# Mutating a nanobody against tubulin-specific chaperone A

Target, crustacean tubulin-specific chaperone A: MADPRLKQIRIKTGVVNRIAKEKQSYEKETETEKNRLLKFKENGGDSHVLKKQEEVIQESAMMITDCQKRLTAAYADLKAILENEKDLSETEEFQNASKALELALPHF

Starting nanobody, numbered sequentially along the chain: QVQLQESGGGLVQAGGSLRLSCAASGHTSSIENMGWFRQAPGKEREFVGAIELSLGVTSYADSVKDRFTISRDNAKNTVYLEMNNLKPEDTAVYYCAAPAWSRRGGGPVLQYNYWGQGTQVTVSS

Here is the predicted structure of the unmutated complex.
């Protein structure tokens, strides 16, 4: 019937893709907030507001670091499964997992 | 612990080809991926492509897809970037990079932390 290895591959593929997308979102947010901070500084912004904006940027950067740790673990887990299950290389699940590894490579 | 050295850069006419090499030395058994990046004058460093060394999975930036190919020679601990149909906008310093394990932020993380010195590629029109 259904091969449990294929279900495992699908689940772990989804974890990698979700974390990679989450990391990308925080990277965009951090870049946006850094640009806002730069403009605020150029306009002689209030020091209390500057400190608050810096805290927001630091919080986003910590989330990027957290995503990198989670992505590292999820990537390693999925890669190990594919290394052990090369017999499944023609399945849609294996090919989608390989695509997830491909999309994650820029992050390492 | 790990040293990376690029070679093969130079001046080439538009439409031409170059092959870059990245040789790894030192503690190379810990290297699982190798990446290529580039930086044009006045621009941020950008991802070009990468290869995962066990499964052979490759990844490419859209701007170089179908023109650039990454391969490796396991016996020499070397990866290659084969660049075809080069365009003036490909002019940049090209860097190879490898991830390193670190314990920053209270846990093990893998990120591109080993970098070569870079090799200049100049594409004339």
């Amino acid at each position: 019937m259904a091969d449990p290895r294929l279900k495992q591959i699908r689940i772990k593929t989804g974890v990698v893709n979700r974390i990679a997308k989450e990391k990308q979102s925080y990277e965009k947010e951090t870049e946006t907030e850094k640009n806002r901070l730069l403009k605020f500084k150029e306009n002689g912004g209030d020091s209390h507001v500057l400190k608050k904006q810096e805290e927001v940027i630091q919080e986003s950067a910590m989330m990027i670091t957290d995503c990198q740790k989670r992505l590292t673990a999820a990537y390693a887990d999925l890669k190990a499964i594919l290394e052990n299950e090369k017999d499944l290389s023609e399945t849609e699940e294996f090919q989608n997992a390989s695509k997830a590894l491909e999309l994650a490579l820029p992050h390492f | 612990q790990v040293q990376l050295q690029e070679s093969g850069g130079g001046l080439v006419q538009a439409g031409g080809s170059l092959r870059l090499s990245c040789a790894a030395s030192g503690h190379t058994s810990s290297i699982e991926n190798m990446g290529w990046f580039r930086q044009a004058p006045g621009k941020e460093r950008e991802f070009v492509g990468a290869i995962e060394l066990s499964l052979g999975v490759t990844s490419y930036a859209d701007s170089v897809k179908d023109r650039f190919t990454i391969s490796r020679d396991n016996a020499k601990n070397t990866v290659y970037l084969e660049m075809n149909n080069l365009k003036p906008e490909d002019t940049a310093v090209y860097y190879c990079a490898a991830p390193a394990w670190s314990r920053r932020g209270g846990g093990p993380v893998l990120q591109y932390n080993y970098w070569g010195q870079g090799t200049q590629v100049t594409v004339s029109s």

All structures and mutation effects described here come from computational prediction, not from measurement.

## 1. Asn33Met/Glu52Phe/Leu55Asn

This mutant is predicted to be strongly deleterious relative to its parent, the starting nanobody. In the parent, CDR1 Asn33 hydrogen-bonds to target Tyr75, CDR2 Glu52 forms a salt bridge with target Lys79, and nearby Leu55 rests on target Leu82 and Glu83. The mutant cannot be placed reliably on the target, so we cannot tell which change does the damage.

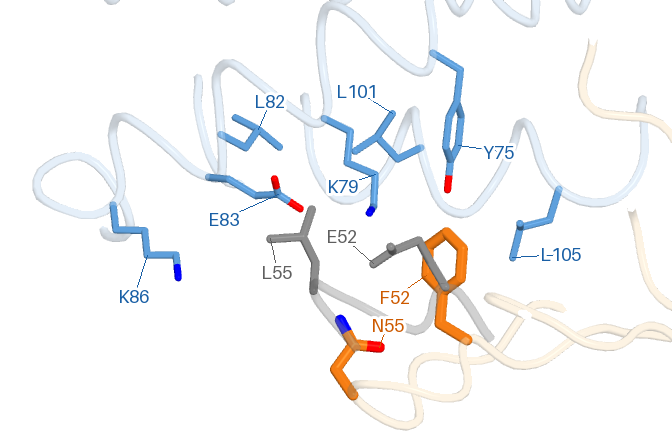
Glu52Phe/Leu55Asn near target Lys79, Leu82 and Glu83, with old side chains gray, new ones orange and target residues blue. Only one of the repeated predictions is pictured each time, with dashes for its possible hydrogen bonds; the text follows the consensus of the predictions, so the two can differ.

## 2. Glu52Leu/Val109Thr/Tyr112Phe

The combination ranks far lower than the parent and yields no dependable complex. In the parent's CDR3, Val109 lies against target Gln68 and Lys69, while Tyr112 hydrogen-bonds to the target backbone at Leu105 and Phe108. Phenylalanine lacks the hydroxyl needed for that bonding. This is one possible cause, alongside the more polar Thr109 and the removal of the Glu52 charge.

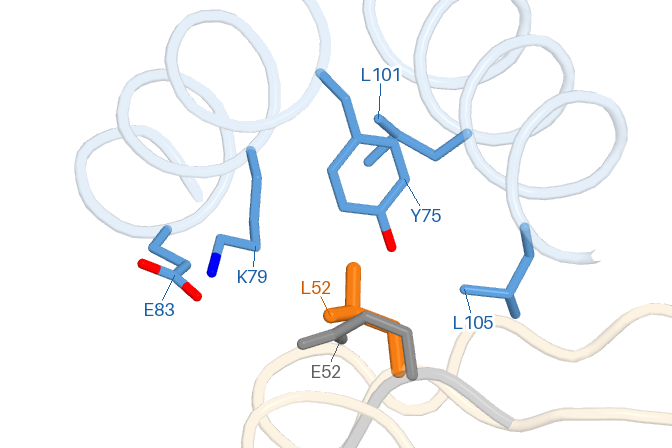
Glu52Leu beside target Tyr75, Lys79 and Glu83.

## 3. Ser59Phe/Gln111Thr

The predicted effect is strongly negative. Binder Ser59 in CDR2 hydrogen-bonds to the backbone of target Glu102 and sits against target Leu105, whereas Gln111 in CDR3 only grazes the target. A bulky ring with no hydroxyl plausibly fits the serine's place badly, but the mutant's structure is too uncertain to confirm this.

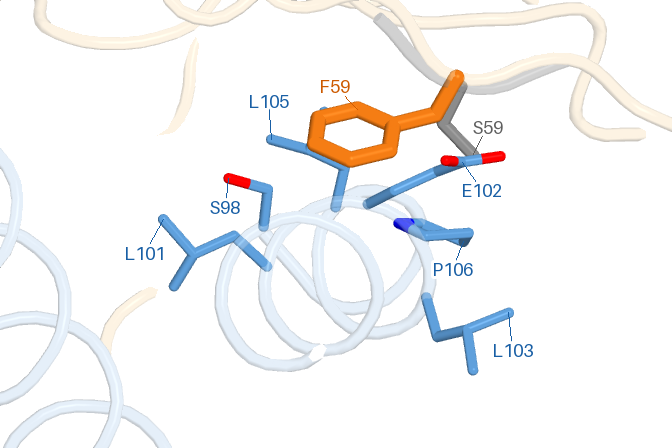
Ser59Phe, overlaid on the parent's pose, near target Glu102, Leu105 and Pro106.

## 4. Glu52Leu/Val57Ile/Pro99Leu

These mutations are computed to be favorable, and the mutant becomes the parent. Binder Glu52 pairs with target Lys79 but also lies near the negative charge of target Glu83. Leucine keeps the packing on Lys79 without that repulsion, which may repay the lost salt bridge. The larger Ile57 in CDR2 retains target Leu101 and Glu102 and also reaches Ser98. In CDR3, Leu99 meets target Phe108, as proline does.

Since Glu52Leu appears in mutant 2 as well, it is unlikely to explain that result alone.

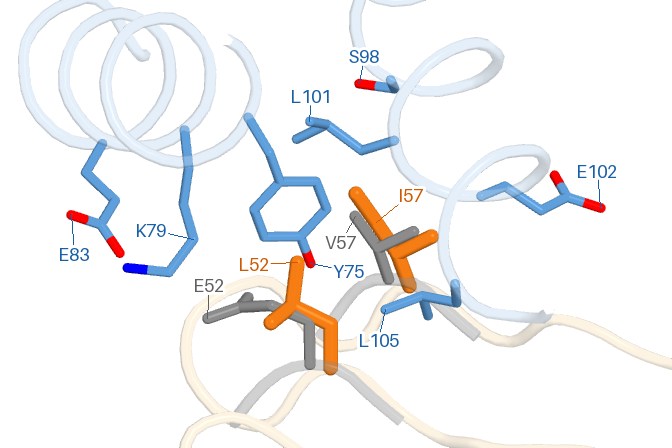
Glu52Leu/Val57Ile with target Lys79, Glu83, Ser98, Leu101 and Glu102.

## 5. Ile57Leu/Leu99Arg/Pro108Phe

This mutant ranks lower than the new parent. Binder positions 57 and 99 keep their partners, and the new CDR3 phenylalanine settles on target Thr72. However, binder Trp101 loses its packing on target Thr72 and Ala76. That loss, or the arginine's charge beside the ring of target Phe108, may outweigh the added contact.

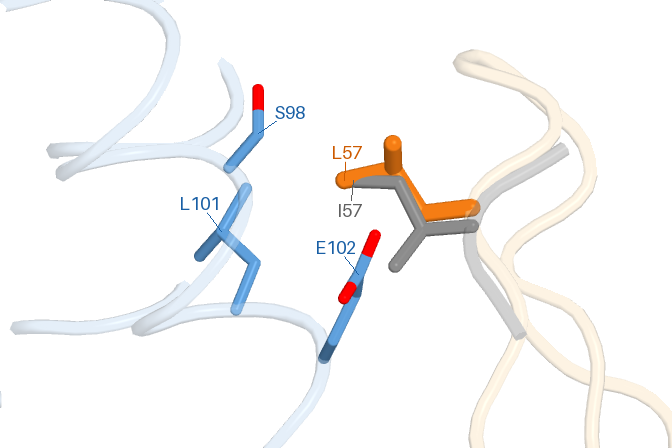
Ile57Leu against target Ser98, Leu101 and Glu102.

## 6. Leu55Phe/Trp101Tyr/Tyr112Ala

The set is computed to be highly unfavorable, with no trustworthy binding geometry. It enlarges the side chain facing target Leu82, shrinks the ring covering target Thr72 and Ala76, and removes the tyrosine bonded to the backbone of target Leu105. Any of these could contribute.

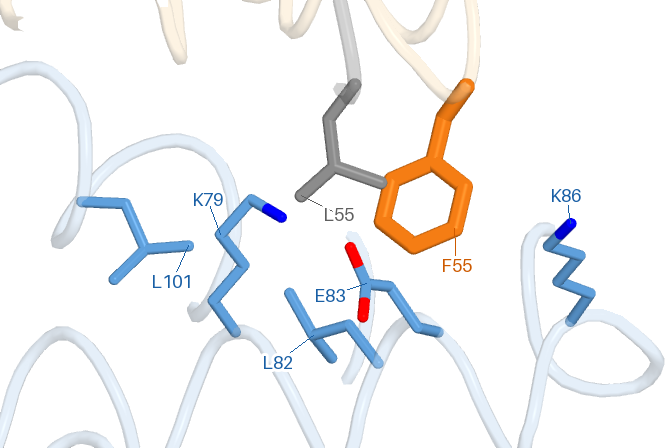
Leu55Phe near target Lys79, Leu82 and Glu83.

## 7. Asn33Pro/Leu110Tyr

The pair is predicted to be beneficial and is carried forward. Binder Asn33 only brushes target Leu105 in this parent, while proline packs against it. In CDR3, Tyr110 keeps a main-chain hydrogen bond to target Gln68 and packs on target Lys69 and Thr72. It gives up leucine's main-chain bond to Thr72 and its contacts with target Tyr75 and Phe108. With losses as well as gains, the contacts do not clearly explain the improvement.

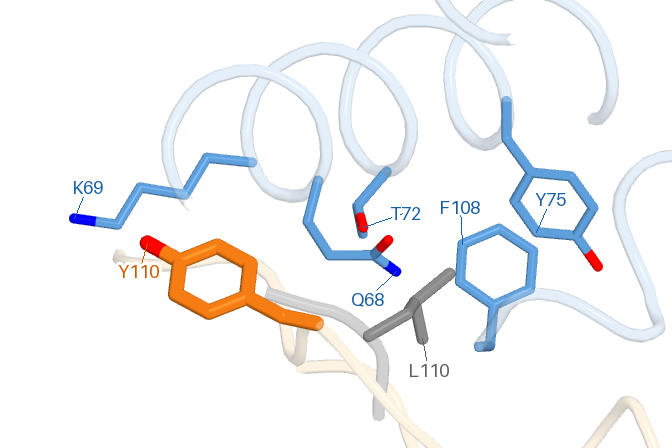
Leu110Tyr among target Gln68, Lys69, Thr72, Tyr75 and Phe108.

## 8. Leu99Val/Tyr112Met

Here the predicted effect is negative. The shorter Val99 no longer reliably reaches target Phe108. Binder Met112 still touches that ring but cannot reproduce tyrosine's hydrogen bond to the backbone of target Leu105. Both mutations thin the contacts at the target's C-terminal end, which probably explains the drop.

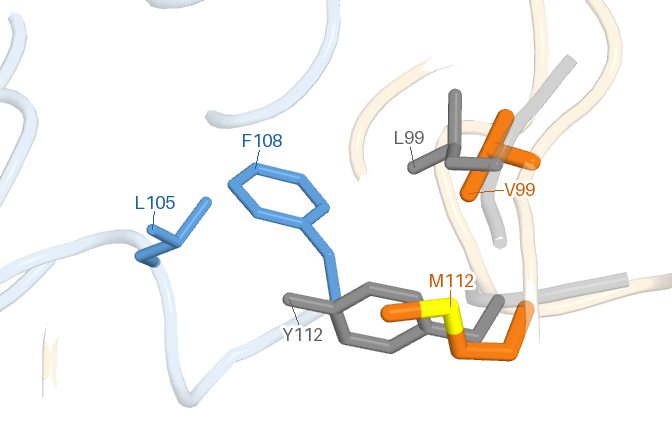
Leu99Val/Tyr112Met beside target Leu105 and Phe108.

## 9. Pro33Ala/Val109Ile/Gln111Arg

This mutant ranks higher and replaces the parent. Binder Val109 makes little contact in the parent, whereas isoleucine, one carbon larger, lies against target Gln68 and Lys69. Its neighbor Tyr110 now also covers target Tyr75, Ala76 and Phe108. Binder Ala33 and Arg111 touch the target less than the residues they replace, so a better-seated CDR3 is a reasonable interpretation, although no mutation is tested alone.

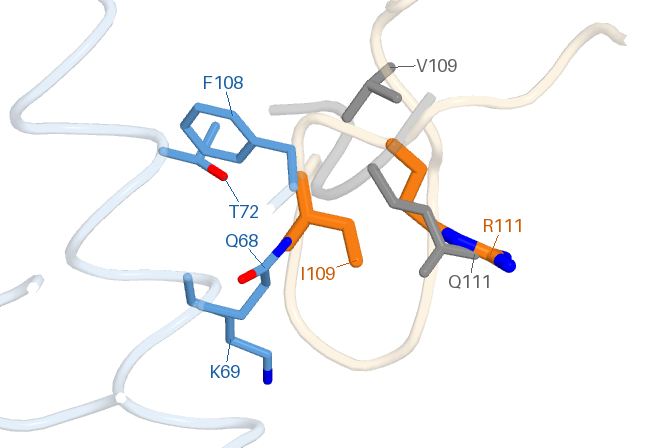
Val109Ile/Gln111Arg with target Gln68, Lys69, Thr72 and Phe108.

## 10. Thr58Ile/Pro108Leu

The pair is predicted to be neutral, so the parent stays. Before and after, binder position 58 only skims target Glu102, and binder position 108 only skims target Thr72. Extra hydrophobic surface presumably earns little when it is not buried against the target.

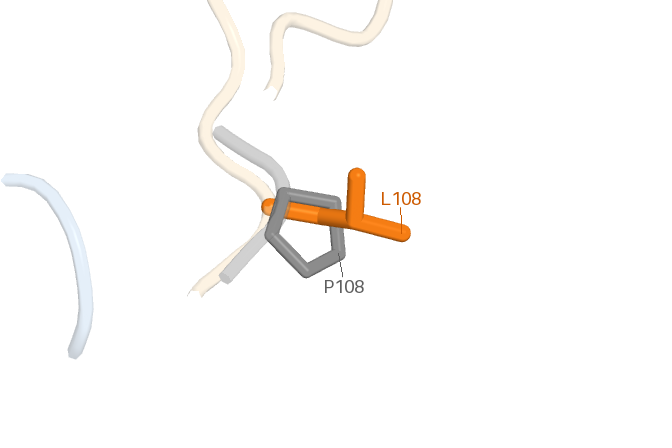
Pro108Leu, with no target residue near enough to be shown.

## 11. Leu55Lys/Trp101Phe/Tyr112Arg

A large unfavorable effect is computed, and the mutant's placement is uncertain. Positive charges replace binder residues that pack on target Leu82 and Phe108, and Lys55 would also sit near target Lys79. Poor charge compatibility may be compounded by the smaller ring at binder position 101.

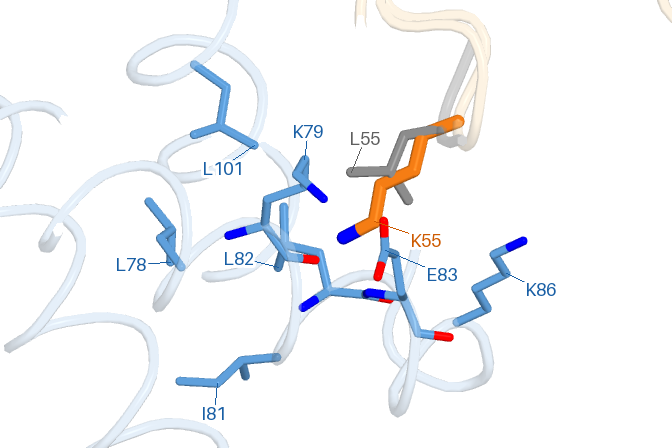
Leu55Lys, overlaid on the parent's pose, near target Lys79, Leu82 and Glu83.

## 12. Leu55Asn/Arg111Phe/Tyr112Lys

These mutations are predicted to be severely deleterious, and no reliable complex emerges. Binder Arg111 is peripheral in the parent, so suspicion falls on the other changes. Asparagine is a poor match for target Leu82, and lysine offers no ring to target Phe108.

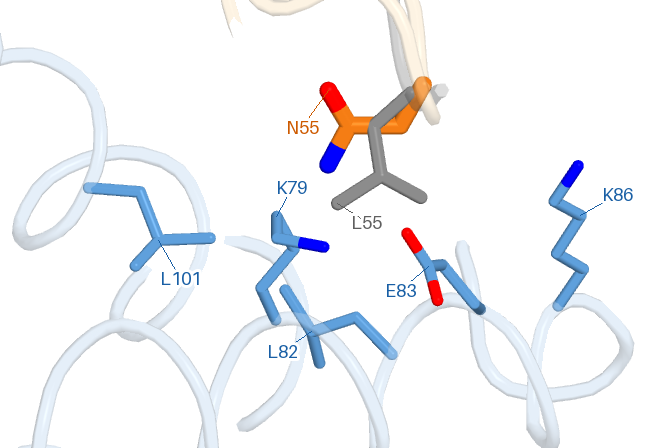
Leu55Asn, superimposed on the parent's pose, beside target Lys79, Leu82 and Glu83.

## 13. Glu32Trp/Tyr112Ile

The mutant ranks far lower. In CDR1, Trp32 spreads over target Tyr75, Lys79, Leu105 and Phe108 but forfeits glutamate's salt bridge to Lys79. Binder Ile112 makes no persistent contact, and binder Ile109 loses target Gln68 and Lys69. Broad new packing apparently fails to make up for these losses.

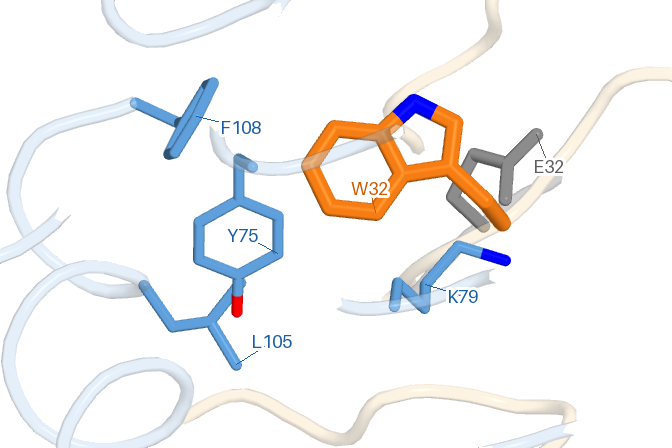
Glu32Trp among target Tyr75, Lys79, Leu105 and Phe108.

## 14. Leu52Ile/Leu55Met/Ile57Leu

The predicted effect is negligible, and the parent is retained. Binder Ile52 trades target Lys79 for Leu101 and Leu105, binder Met55 trades target Glu83 for Leu101, and binder Leu57 loses target Ser98. This helical surface seems to accept several arrangements of medium-sized nonpolar side chains.

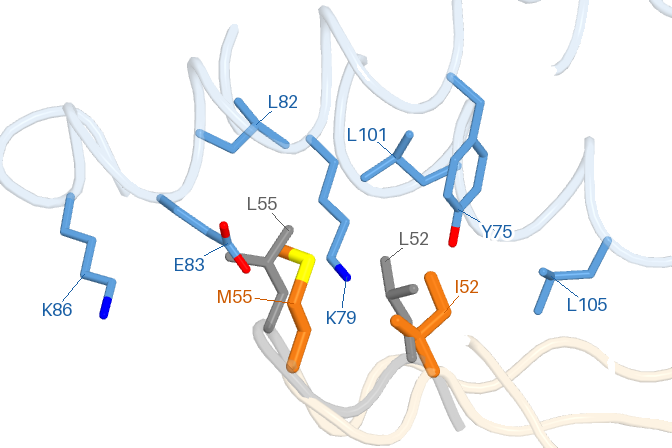
Leu52Ile/Leu55Met with target Tyr75, Lys79, Leu82, Leu101 and Leu105.

## 15. Thr58Val/Tyr110Phe

This mutant ranks about level with the parent and is not adopted. Binder position 58 remains marginal. Binder Phe110 reproduces tyrosine's packing and its main-chain hydrogen bonds to target Gln68 and Thr72, suggesting that the hydroxyl is dispensable here.

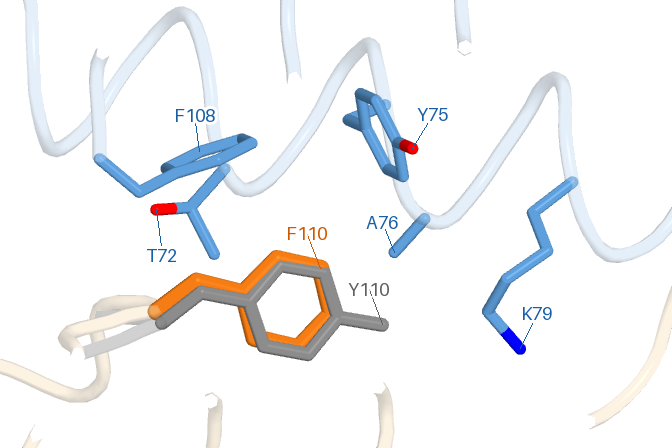
Tyr110Phe against target Thr72, Tyr75, Ala76 and Phe108.

## 16. Ser59Thr/Tyr110Trp/Tyr112Lys

The combination is computed to be very unfavorable. Binder Thr59 preserves the hydrogen bond to the backbone of target Glu102, so the trouble more likely lies in CDR3. There, Trp110 leaves target Gln68 and Thr72 for Leu105 and Phe108, the former partners of binder Tyr112. Binder Lys112 finds no stable partner, and binder Ile109 loses target Lys69.

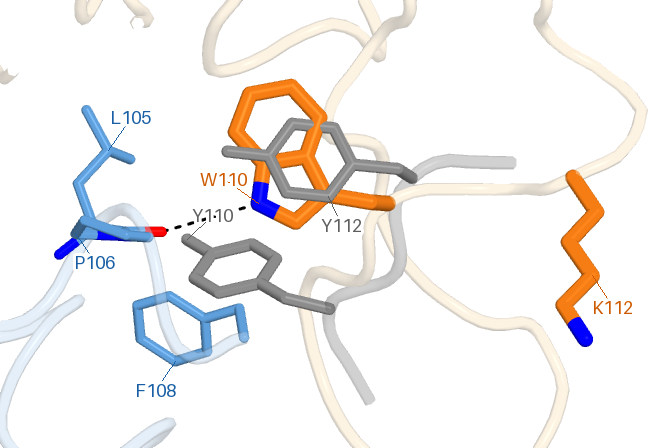
Tyr110Trp/Tyr112Lys near target Leu105, Pro106 and Phe108, with the parent overlaid on the mutant's pose.

## What the predictions favor

The best design is mutant 9, which ranks far higher than the start and has a confidently predicted interface. It carries Asn33Ala/Glu52Leu/Val57Ile/Pro99Leu/Val109Ile/Leu110Tyr/Gln111Arg.

Final sequence: QVQLQESGGGLVQAGGSLRLSCAASGHTSSIEAMGWFRQAPGKEREFVGAILLSLGITSYADSVKDRFTISRDNAKNTVYLEMNNLKPEDTAVYYCAALAWSRRGGGPIYRYNYWGQGTQVTVSS

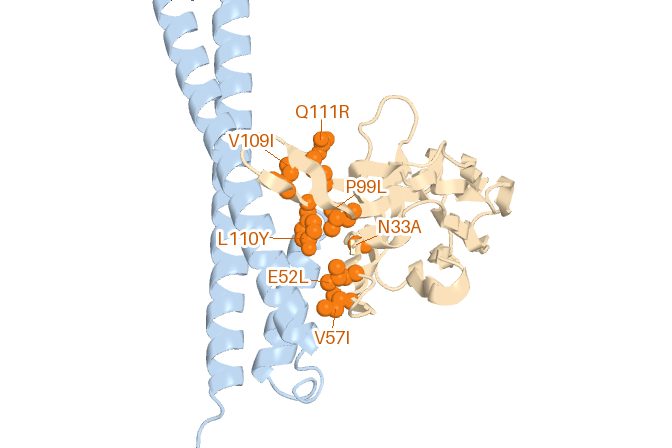
The final complex, with the target pale blue, the binder pale orange and side chains that differ from the start as orange spheres.

Every mutant combines mutations, so preferences at single positions are inferences. In CDR2, the predictions favor medium-sized nonpolar residues at 52, 55 and 57, against the target helices bearing Lys79, Leu82 and Leu101. The best design also keeps polar anchors: binder Glu32 to target Lys79, Ser54 to target Glu83, and the small Ser59 to the backbone of target Glu102.

In CDR3, they favor leucine at 99 to reach target Phe108, tryptophan at 101 over target Thr72 and Ala76, and isoleucine at 109 against target Gln68 and Lys69. Binder position 110 takes tyrosine or phenylalanine. The most consistent signal is binder Tyr112, whose ring meets target Phe108 while its hydroxyl bonds to the backbone of target Leu105: every mutant that replaces it ranks lower.

The predictions argue against removing that tyrosine and, more tentatively, against polar or charged residues at binder position 55, an aromatic ring at 59, and tryptophan at 32 or 110.